Q: The target is the flagellar protein FliJ from an unclassified Sulfurospirillum: MDNKFTQIAKIKKQEMDKVETELIQTRFERENIKKKLESLYEEIKNTTSPKRGQASLISMFHEHLKILRREKDDYADALNFLNVKVEQLQHKYKKAHMEFEKIKYLEEEEIKKRINEIKRKEKINMDEIATMLFSSVRGV

The starting minibinder is: ERALIERLADTIRESASFLRRLVRQLVRDDDGDDPETRRIVLSYLRAYLRRQRSLFSALRRLLRSARR

Computed backbone of the complex, before any changes:
Amino acid sequence: MDNKFTQIAKIKKQEMDKVETELIQTRFERENIKKKLESLYEEIKNTTSPKRGQASLISMFHEHLKILRREKDDYADALNFLNVKVEQLQHKYKKAHMEFEKIKYLEEEEIKKRINEIKRKEKINMDEIATMLFSSVRGV
Amino acid sequence: ERALIERLADTIRESASFLRRLVRQLVRDDDGDDPETRRIVLSYLRAYLRRQRSLFSALRRLLRSARR
Repeated sequence: MDNKFTQIAKIKKQEMDKVETELIQTRFERENIKKKLESLYEEIKNTTSPKRGQASLISMFHEHLKILRREKDDYADALNFLNVKVEQLQHKYKKAHMEFEKIKYLEEEEIKKRINEIKRKEKINMDEIATMLFSSVRGV
Repeated sequence: ERALIERLADTIRESASFLRRLVRQLVRDDDGDDPETRRIVLSYLRAYLRRQRSLFSALRRLLRSARR
């Protein structure tokens, strides 16, 4: 039969695992955004002004570059947001892990108490059997 | 965080406006008067199409995070 700490430990483990899953997923998202930002930086670097052409083409080049730079700024801000979220999830995971470990310790202490009671009862039973055997031998 | 979602949506709208400008330029240049302009406009269009999926994915992920 499960003791009351066993059920609480299961719940705390599930809560801890849920936070861990979210942390792992958020770290993957952060890495993905970082790679997109690096790729966008290289694209901006490799985009050069047209050497000749209509004035409208120069205008299109500047608009193209403006959009690329806006995307870069948007991804940089997204990366900052994810960094904060990872820090928050790390603290949440640490707290959930500590709560699980506490309940696990209480469960183990209760098991120890039960084992010690079983050992004490076995010693009493063995002493009673020896007494009966000693009395039986005397009666002989 | 809400401001970031709004800025990203604005960037998507501005990019779509630029896409329409690129397409109009290609339609007007259909008779082939300036092949260098056509080549460059096509390169900007290809660059936009390459990046479009990533931009929508980033917005979708931020909206998911904001709901949590």

A: All structures and binding outcomes here are computed by a model, not measured.

Q: True or false: in the first trial, the binder swaps p.Leu22Glu, p.Asp34His and p.Ala47Arg are predicted to outperform the starting design.

A: False, they are predicted to underperform badly. Leu22 in helix 1 grazes target Met60, loop residue Asp34 grazes target Gln54, and Ala47 in helix 2 sits by target Glu43 and His64. Afterwards the model cannot place the binder reliably. New charge or bulk may fit poorly, but no single swap can be blamed. The start remains the running best.

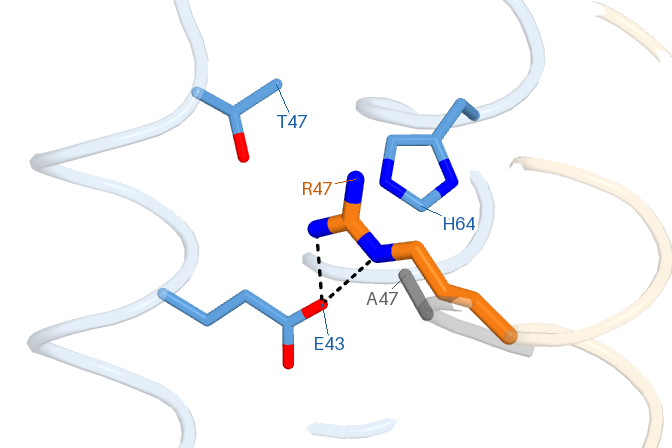
Binder swap p.Ala47Arg by target Glu43, Thr47 and His64, with the old side chain gray, the new one orange and the target blue. Only one of the repeated predictions is pictured each time, with dashes for its possible hydrogen bonds; the text goes by what most predictions agree on, which may be fewer bonds.

Q: Does p.Thr11Val outperform the running best in predicted binding?

A: No, it falls far short. Thr11 in helix 1 hydrogen-bonds to target Asp74. Valine, similar in size but without a hydroxyl, rests against target Glu71 instead, and binder Leu8 also loses touch with Asp74. The hydroxyl probably anchors this stretch.

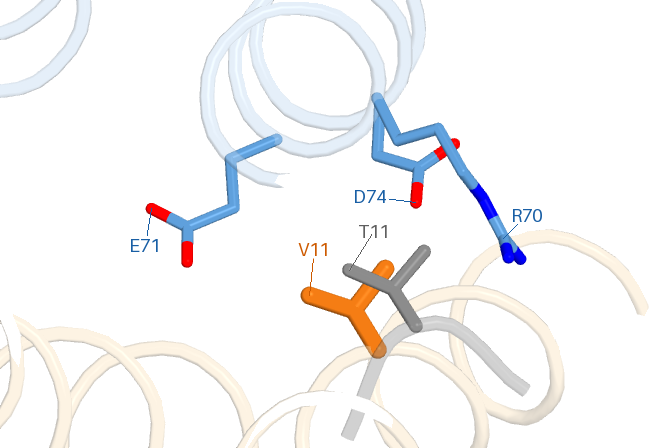
p.Thr11Val by target Arg70, Glu71 and Asp74.

Q: Which way does predicted binding move with p.Arg7Lys, p.Glu14Asp and p.Arg21Lys?

A: Neither way, so the running best stands. All three helix 1 positions keep their charge and one salt bridge: Lys7 to target Asp77, Asp14 to Arg70 and Lys21 to Glu63. The bridges to target Asp74 and Lys66 go, as do position 21's contacts with Ser59 and Met60, while binder Arg61 gains a bridge to target Glu29. Together, these shorter side chains seem adequate.

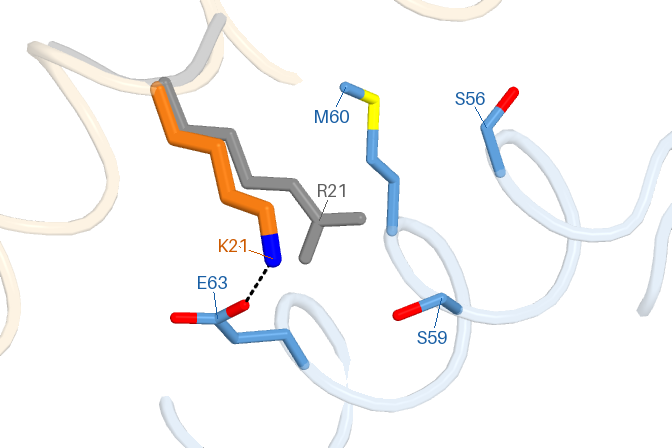
p.Arg21Lys by target Ser56, Ser59, Met60 and Glu63.

Q: Is p.Ser54Asp bad news for predicted binding?

A: No, it's neutral, and the swap is left behind. Ser54 in helix 2 touches target Lys36 and makes a backbone hydrogen bond with target Tyr75. Aspartate loses that bond and still touches Lys36, without forming a salt bridge.

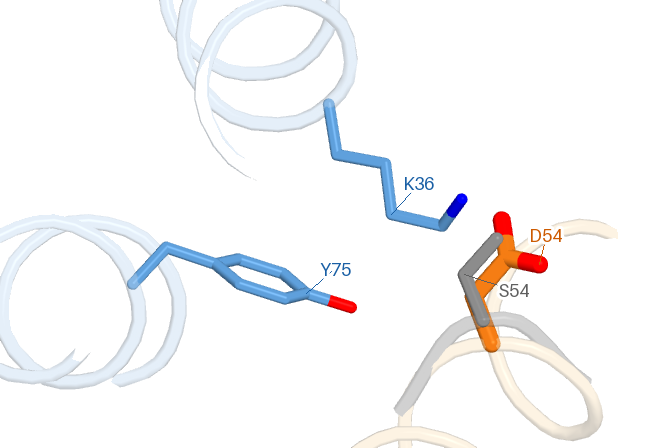
p.Ser54Asp by target Lys36 and Tyr75.

Q: True or false: p.Tyr44Phe is expected to beat the running best.

A: False, it is expected to do much worse. Either ring at this helix 2 position lies against target Met60, Phe61 and His64. Binder Arg21 loses its hold on target Ser59 and Met60, but the contacts don't really explain why removing a hydroxyl costs so much.

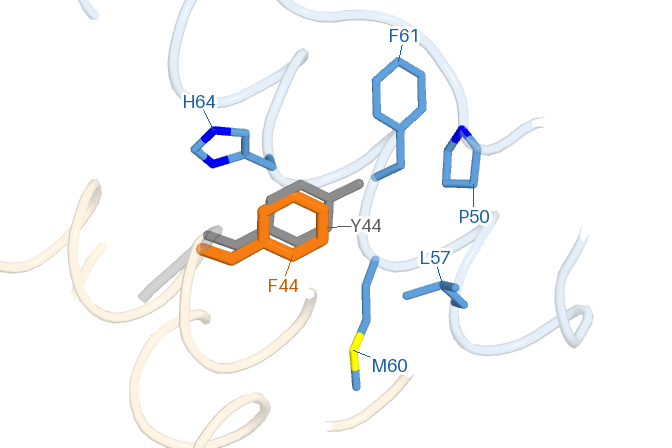
p.Tyr44Phe by target Met60, Phe61 and His64.

Q: Does the combination of p.Arg7Gln, p.Leu8Tyr and p.Arg51Glu improve modelled binding?

A: No, it weakens it greatly. Arg51 in helix 2 forms salt bridges with target Glu43 and Glu71, and glutamate puts a negative charge beside both. Gln7 trades two salt bridges for a hydrogen bond to target Asp77, while position 8 still touches target Asp74. Repulsion at 51 is a plausible cause, though this trial doesn't isolate it.

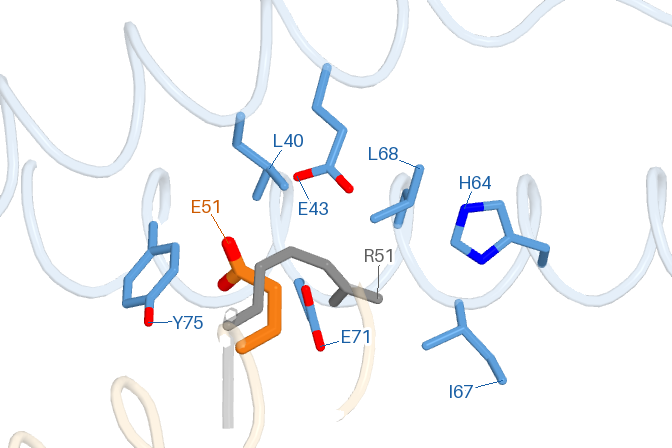
p.Arg51Glu by target Glu43, Leu68 and Glu71.

Q: In which direction do p.Glu1Lys, p.Val41Gly and p.Tyr44Asn shift predicted binding?

A: Sharply downward. Beforehand, Glu1 at the binder's tip touches target Phe81, Val41 in helix 2 brushes target Leu57 and Met60, and Tyr44 covers the patch around Met60. The variant has no dependable docked structure. Asparagine removes a large ring and glycine can destabilize a helix, so either could contribute.

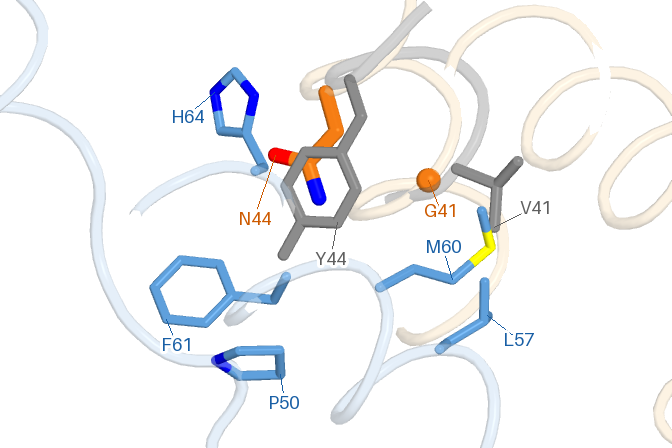
p.Tyr44Asn and p.Val41Gly by target Leu57, Met60, Phe61 and His64.

Q: Does p.Leu55Val spell trouble for predicted binding?

A: Yes, it suffers. Leu55 in helix 2 leans on target Glu71, whereas valine only skims Glu71 and Tyr75. Binder Glu1 also loses its packing against target Phe81. Leucine's extra reach appears to matter.

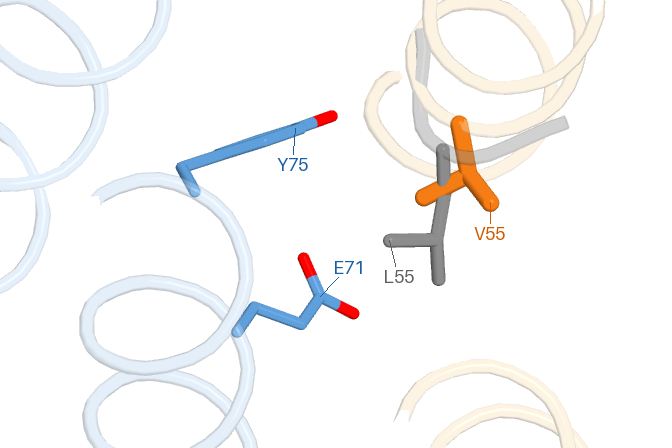
p.Leu55Val by target Glu71 and Tyr75.

Q: True or false: p.Arg7Ser is predicted to outperform the running best.

A: True, and it becomes the new running best. Arg7's salt bridges to target Asp74 and Asp77 give way to a hydrogen bond from serine to Asp74. Exposed salt bridges often yield little, because they tie down a flexible chain and compete with water. A short hydroxyl-bearing side chain may engage Asp74 more cheaply.

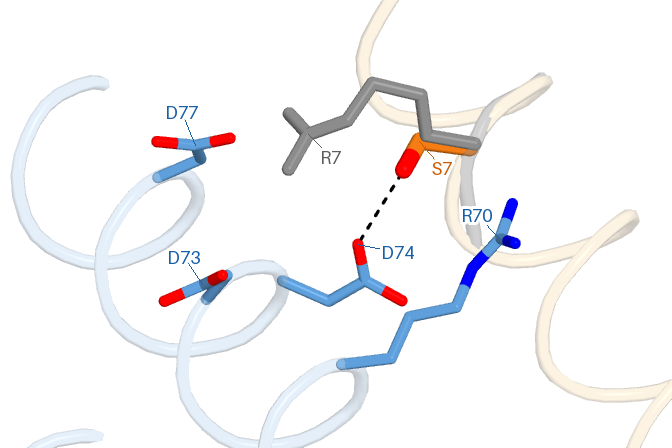
p.Arg7Ser by target Arg70, Asp73, Asp74 and Asp77.

Q: Does p.Tyr44Ala come out ahead in predicted binding?

A: No, it comes out far behind. With a methyl group replacing the ring against target Met60, Phe61 and His64, the model finds no convincing complex. This swap stands alone, so it suggests that the patch needs a large side chain.

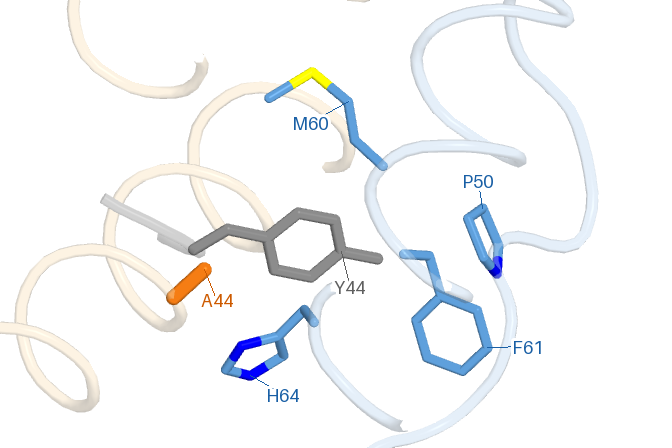
p.Tyr44Ala by target Pro50, Met60, Phe61 and His64.

Q: Which way does computed binding go with p.Glu1Lys alone?

A: It stays level, and Glu1 is kept. Glutamate only brushes target Phe81 in the running best, and lysine lies more fully against it. Charge seems unimportant here, which points to the other two swaps in the earlier trial containing this one.

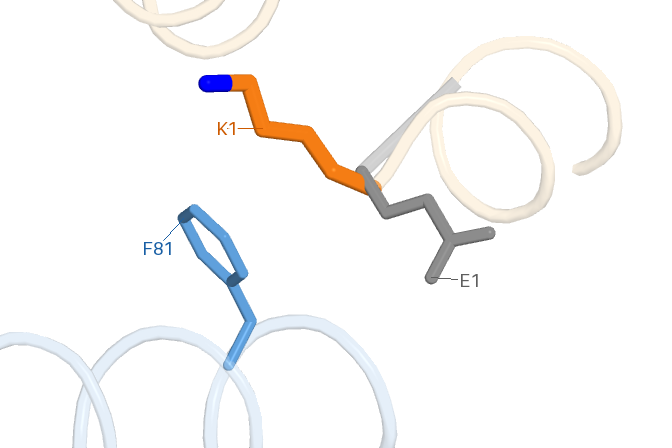
p.Glu1Lys by target Phe81.

Q: Are p.Tyr44Trp, p.Ala58Val and p.Arg61Val bad news for predicted binding?

A: No, good news: it rises, and all three helix 2 swaps join the running best. Trp44 keeps tyrosine's partners and adds target Leu57. Where Ala58 hardly reaches target Tyr75, valine nestles against Ile33, Lys36 and Tyr75. Val61 removes a positive charge near target Lys36 and meets Glu29 and Leu82. Binder Tyr48 also gains hydrogen bonds to target His64, though Arg21 and Ile40 lose some contacts. Fuller nonpolar packing and less repulsion probably help, but the credit can't be divided.

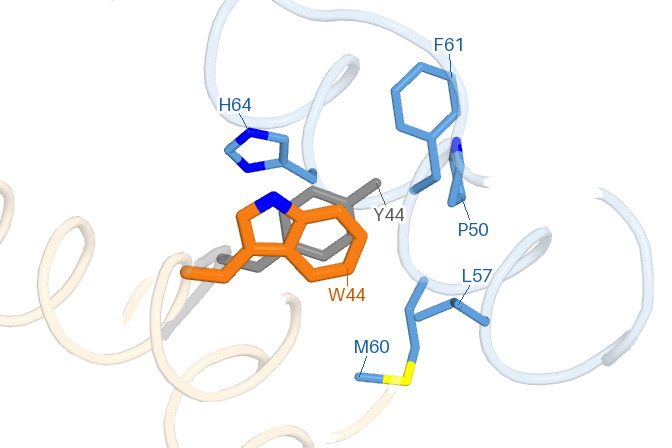
p.Tyr44Trp by target Leu57, Met60, Phe61 and His64.

Q: True or false: p.Asp10Glu, p.Tyr48Met and p.Arg68Gln are expected to surpass the running best.

A: False, the prediction is a tie, and none is kept. Position 10 in helix 1 only skims target Arg70 either way. Met48 in helix 2 loses tyrosine's hydrogen bonds but still lies against target His64 and Ile67. At the binder's tail, Gln68 removes a like charge near target Lys85 and touches it and Glu22. The effects may be small or may cancel.

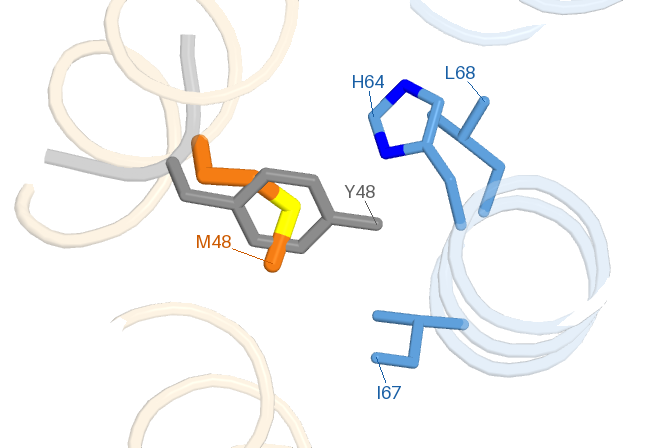
p.Tyr48Met by target His64, Ile67 and Leu68.

Q: Does p.Ala47Ser outperform the running best in the model?

A: No, they perform alike, so Ala47 stays. Serine turns a glancing contact with target Glu43 into a hydrogen bond, which perhaps only repays the cost of displacing water.

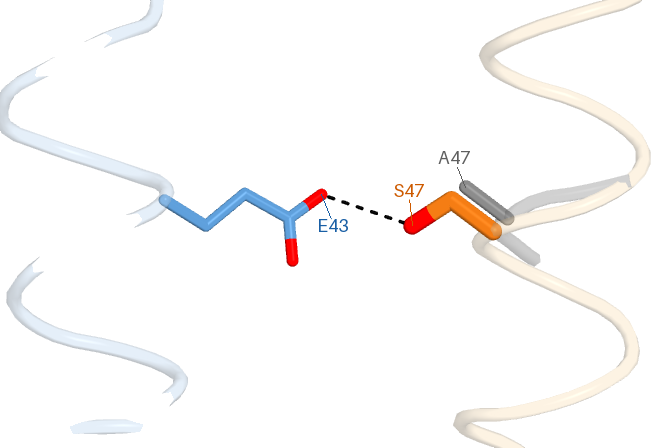
p.Ala47Ser by target Glu43.

Q: What direction does predicted binding take with p.Arg51Gln?

A: Upward, giving a new running best. Arg51 bridges target Glu43 and Glu71 and touches Leu68. Glutamine hydrogen-bonds to Glu71, and neighboring binder Arg50 takes over both salt bridges. Binder Glu14 gains contact with target Ile67, while Arg21 and Tyr48 lose hydrogen bonds. One arginine may be enough for this acidic pair, and neutral glutamine avoids the repulsion that glutamate meets here.

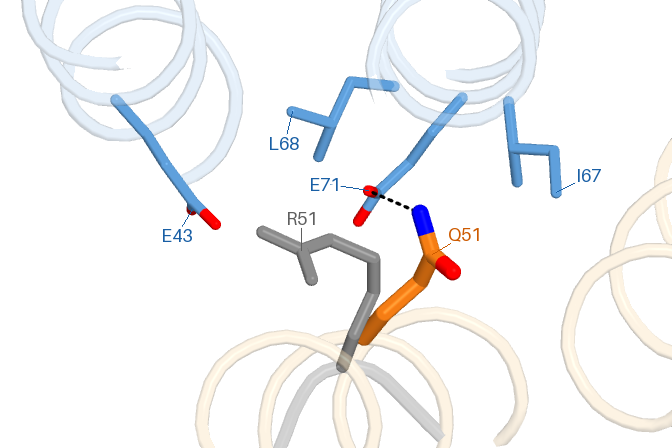
p.Arg51Gln by target Glu43, Ile67, Leu68 and Glu71.

Q: Is p.Val58Asp bad news for modelled binding?

A: Yes, it suffers heavily. Aspartate keeps valine's contacts with target Ile33, Lys36 and Tyr75, even adding a salt bridge to Lys36 and a hydrogen bond to Tyr75. Those probably cannot pay for burying a charge beside Ile33. Binder Arg50 also loses both its salt bridges.

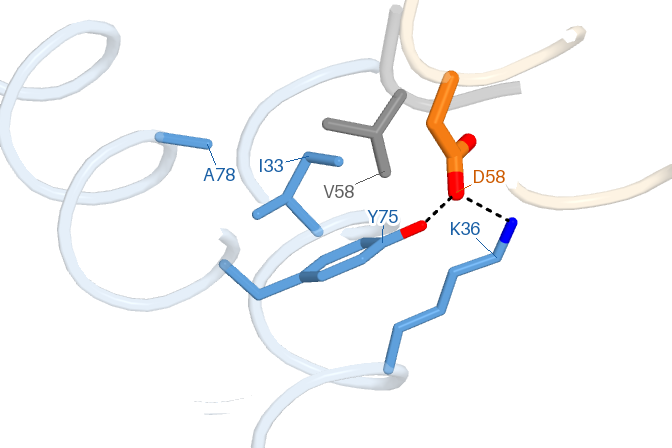
p.Val58Asp by target Ile33, Lys36, Tyr75 and Ala78.

Q: True or false: p.Val58Phe, p.Leu62Phe and p.Ser65Gly are predicted to outperform the running best.

A: False, they are predicted to do far worse. Along helix 2, Phe58 keeps target Ile33 and reaches Ala78 but loses Lys36 and Tyr75. Phe62 holds target Phe81 but loses Ala78, and Gly65 gives up serine's contact with Phe81. Binder Leu55 and Arg64 lose contacts too. The rings may be too bulky and glycine may loosen the helix, but their effects can't be separated.

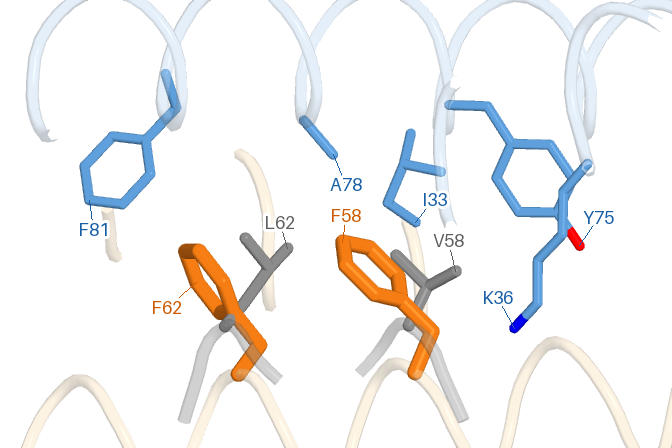
p.Val58Phe and p.Leu62Phe by target Ile33, Lys36, Tyr75, Ala78 and Phe81.

Q: Which design is best overall?

A: The one carrying p.Arg7Ser, p.Tyr44Trp, p.Arg51Gln, p.Ala58Val and p.Arg61Val. It is predicted to bind far better than the start, with a confidently modelled interface.

Its sequence is: ERALIESLADTIRESASFLRRLVRQLVRDDDGDDPETRRIVLSWLRAYLRQQRSLFSVLRVLLRSARR

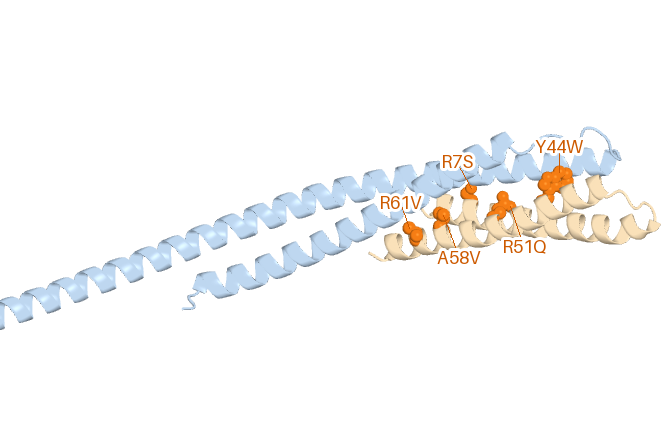
The whole final complex, with the target pale blue, the binder pale orange and side chains that differ from the start as orange spheres.

Q: What does this target want from a binder?

A: The predictions favor a large aromatic at binder position 44, over target Leu57, Met60, Phe61 and His64. Tryptophan serves in the best design and tyrosine in earlier ones, while phenylalanine and alanine fare badly. Binder Phe18 covers the same region, though it is never varied.

Further along helix 2, they favor aliphatic side chains of the right size: leucine at 55 against target Glu71 and Tyr75, and valine at 58 against Ile33, Lys36 and Tyr75. Binder Val61 and Leu62 extend this surface to target Ala78, Phe81 and Leu82, though neither is tested alone.

Opposite the target's acids, they favor neutral hydrogen-bonding groups: Ser7 and Thr11 for target Asp74, and Gln51 for target Glu71, with binder Arg50 supplying the charge.

They argue against removing the hydroxyl at 11, shrinking 44 or 55, and placing an acid at 58. On evidence from combined swaps only, an acid at 51 and bulky rings at 58 and 62 also look unfavorable. An extra salt bridge or hydrogen bond is not in itself enough to improve predicted binding.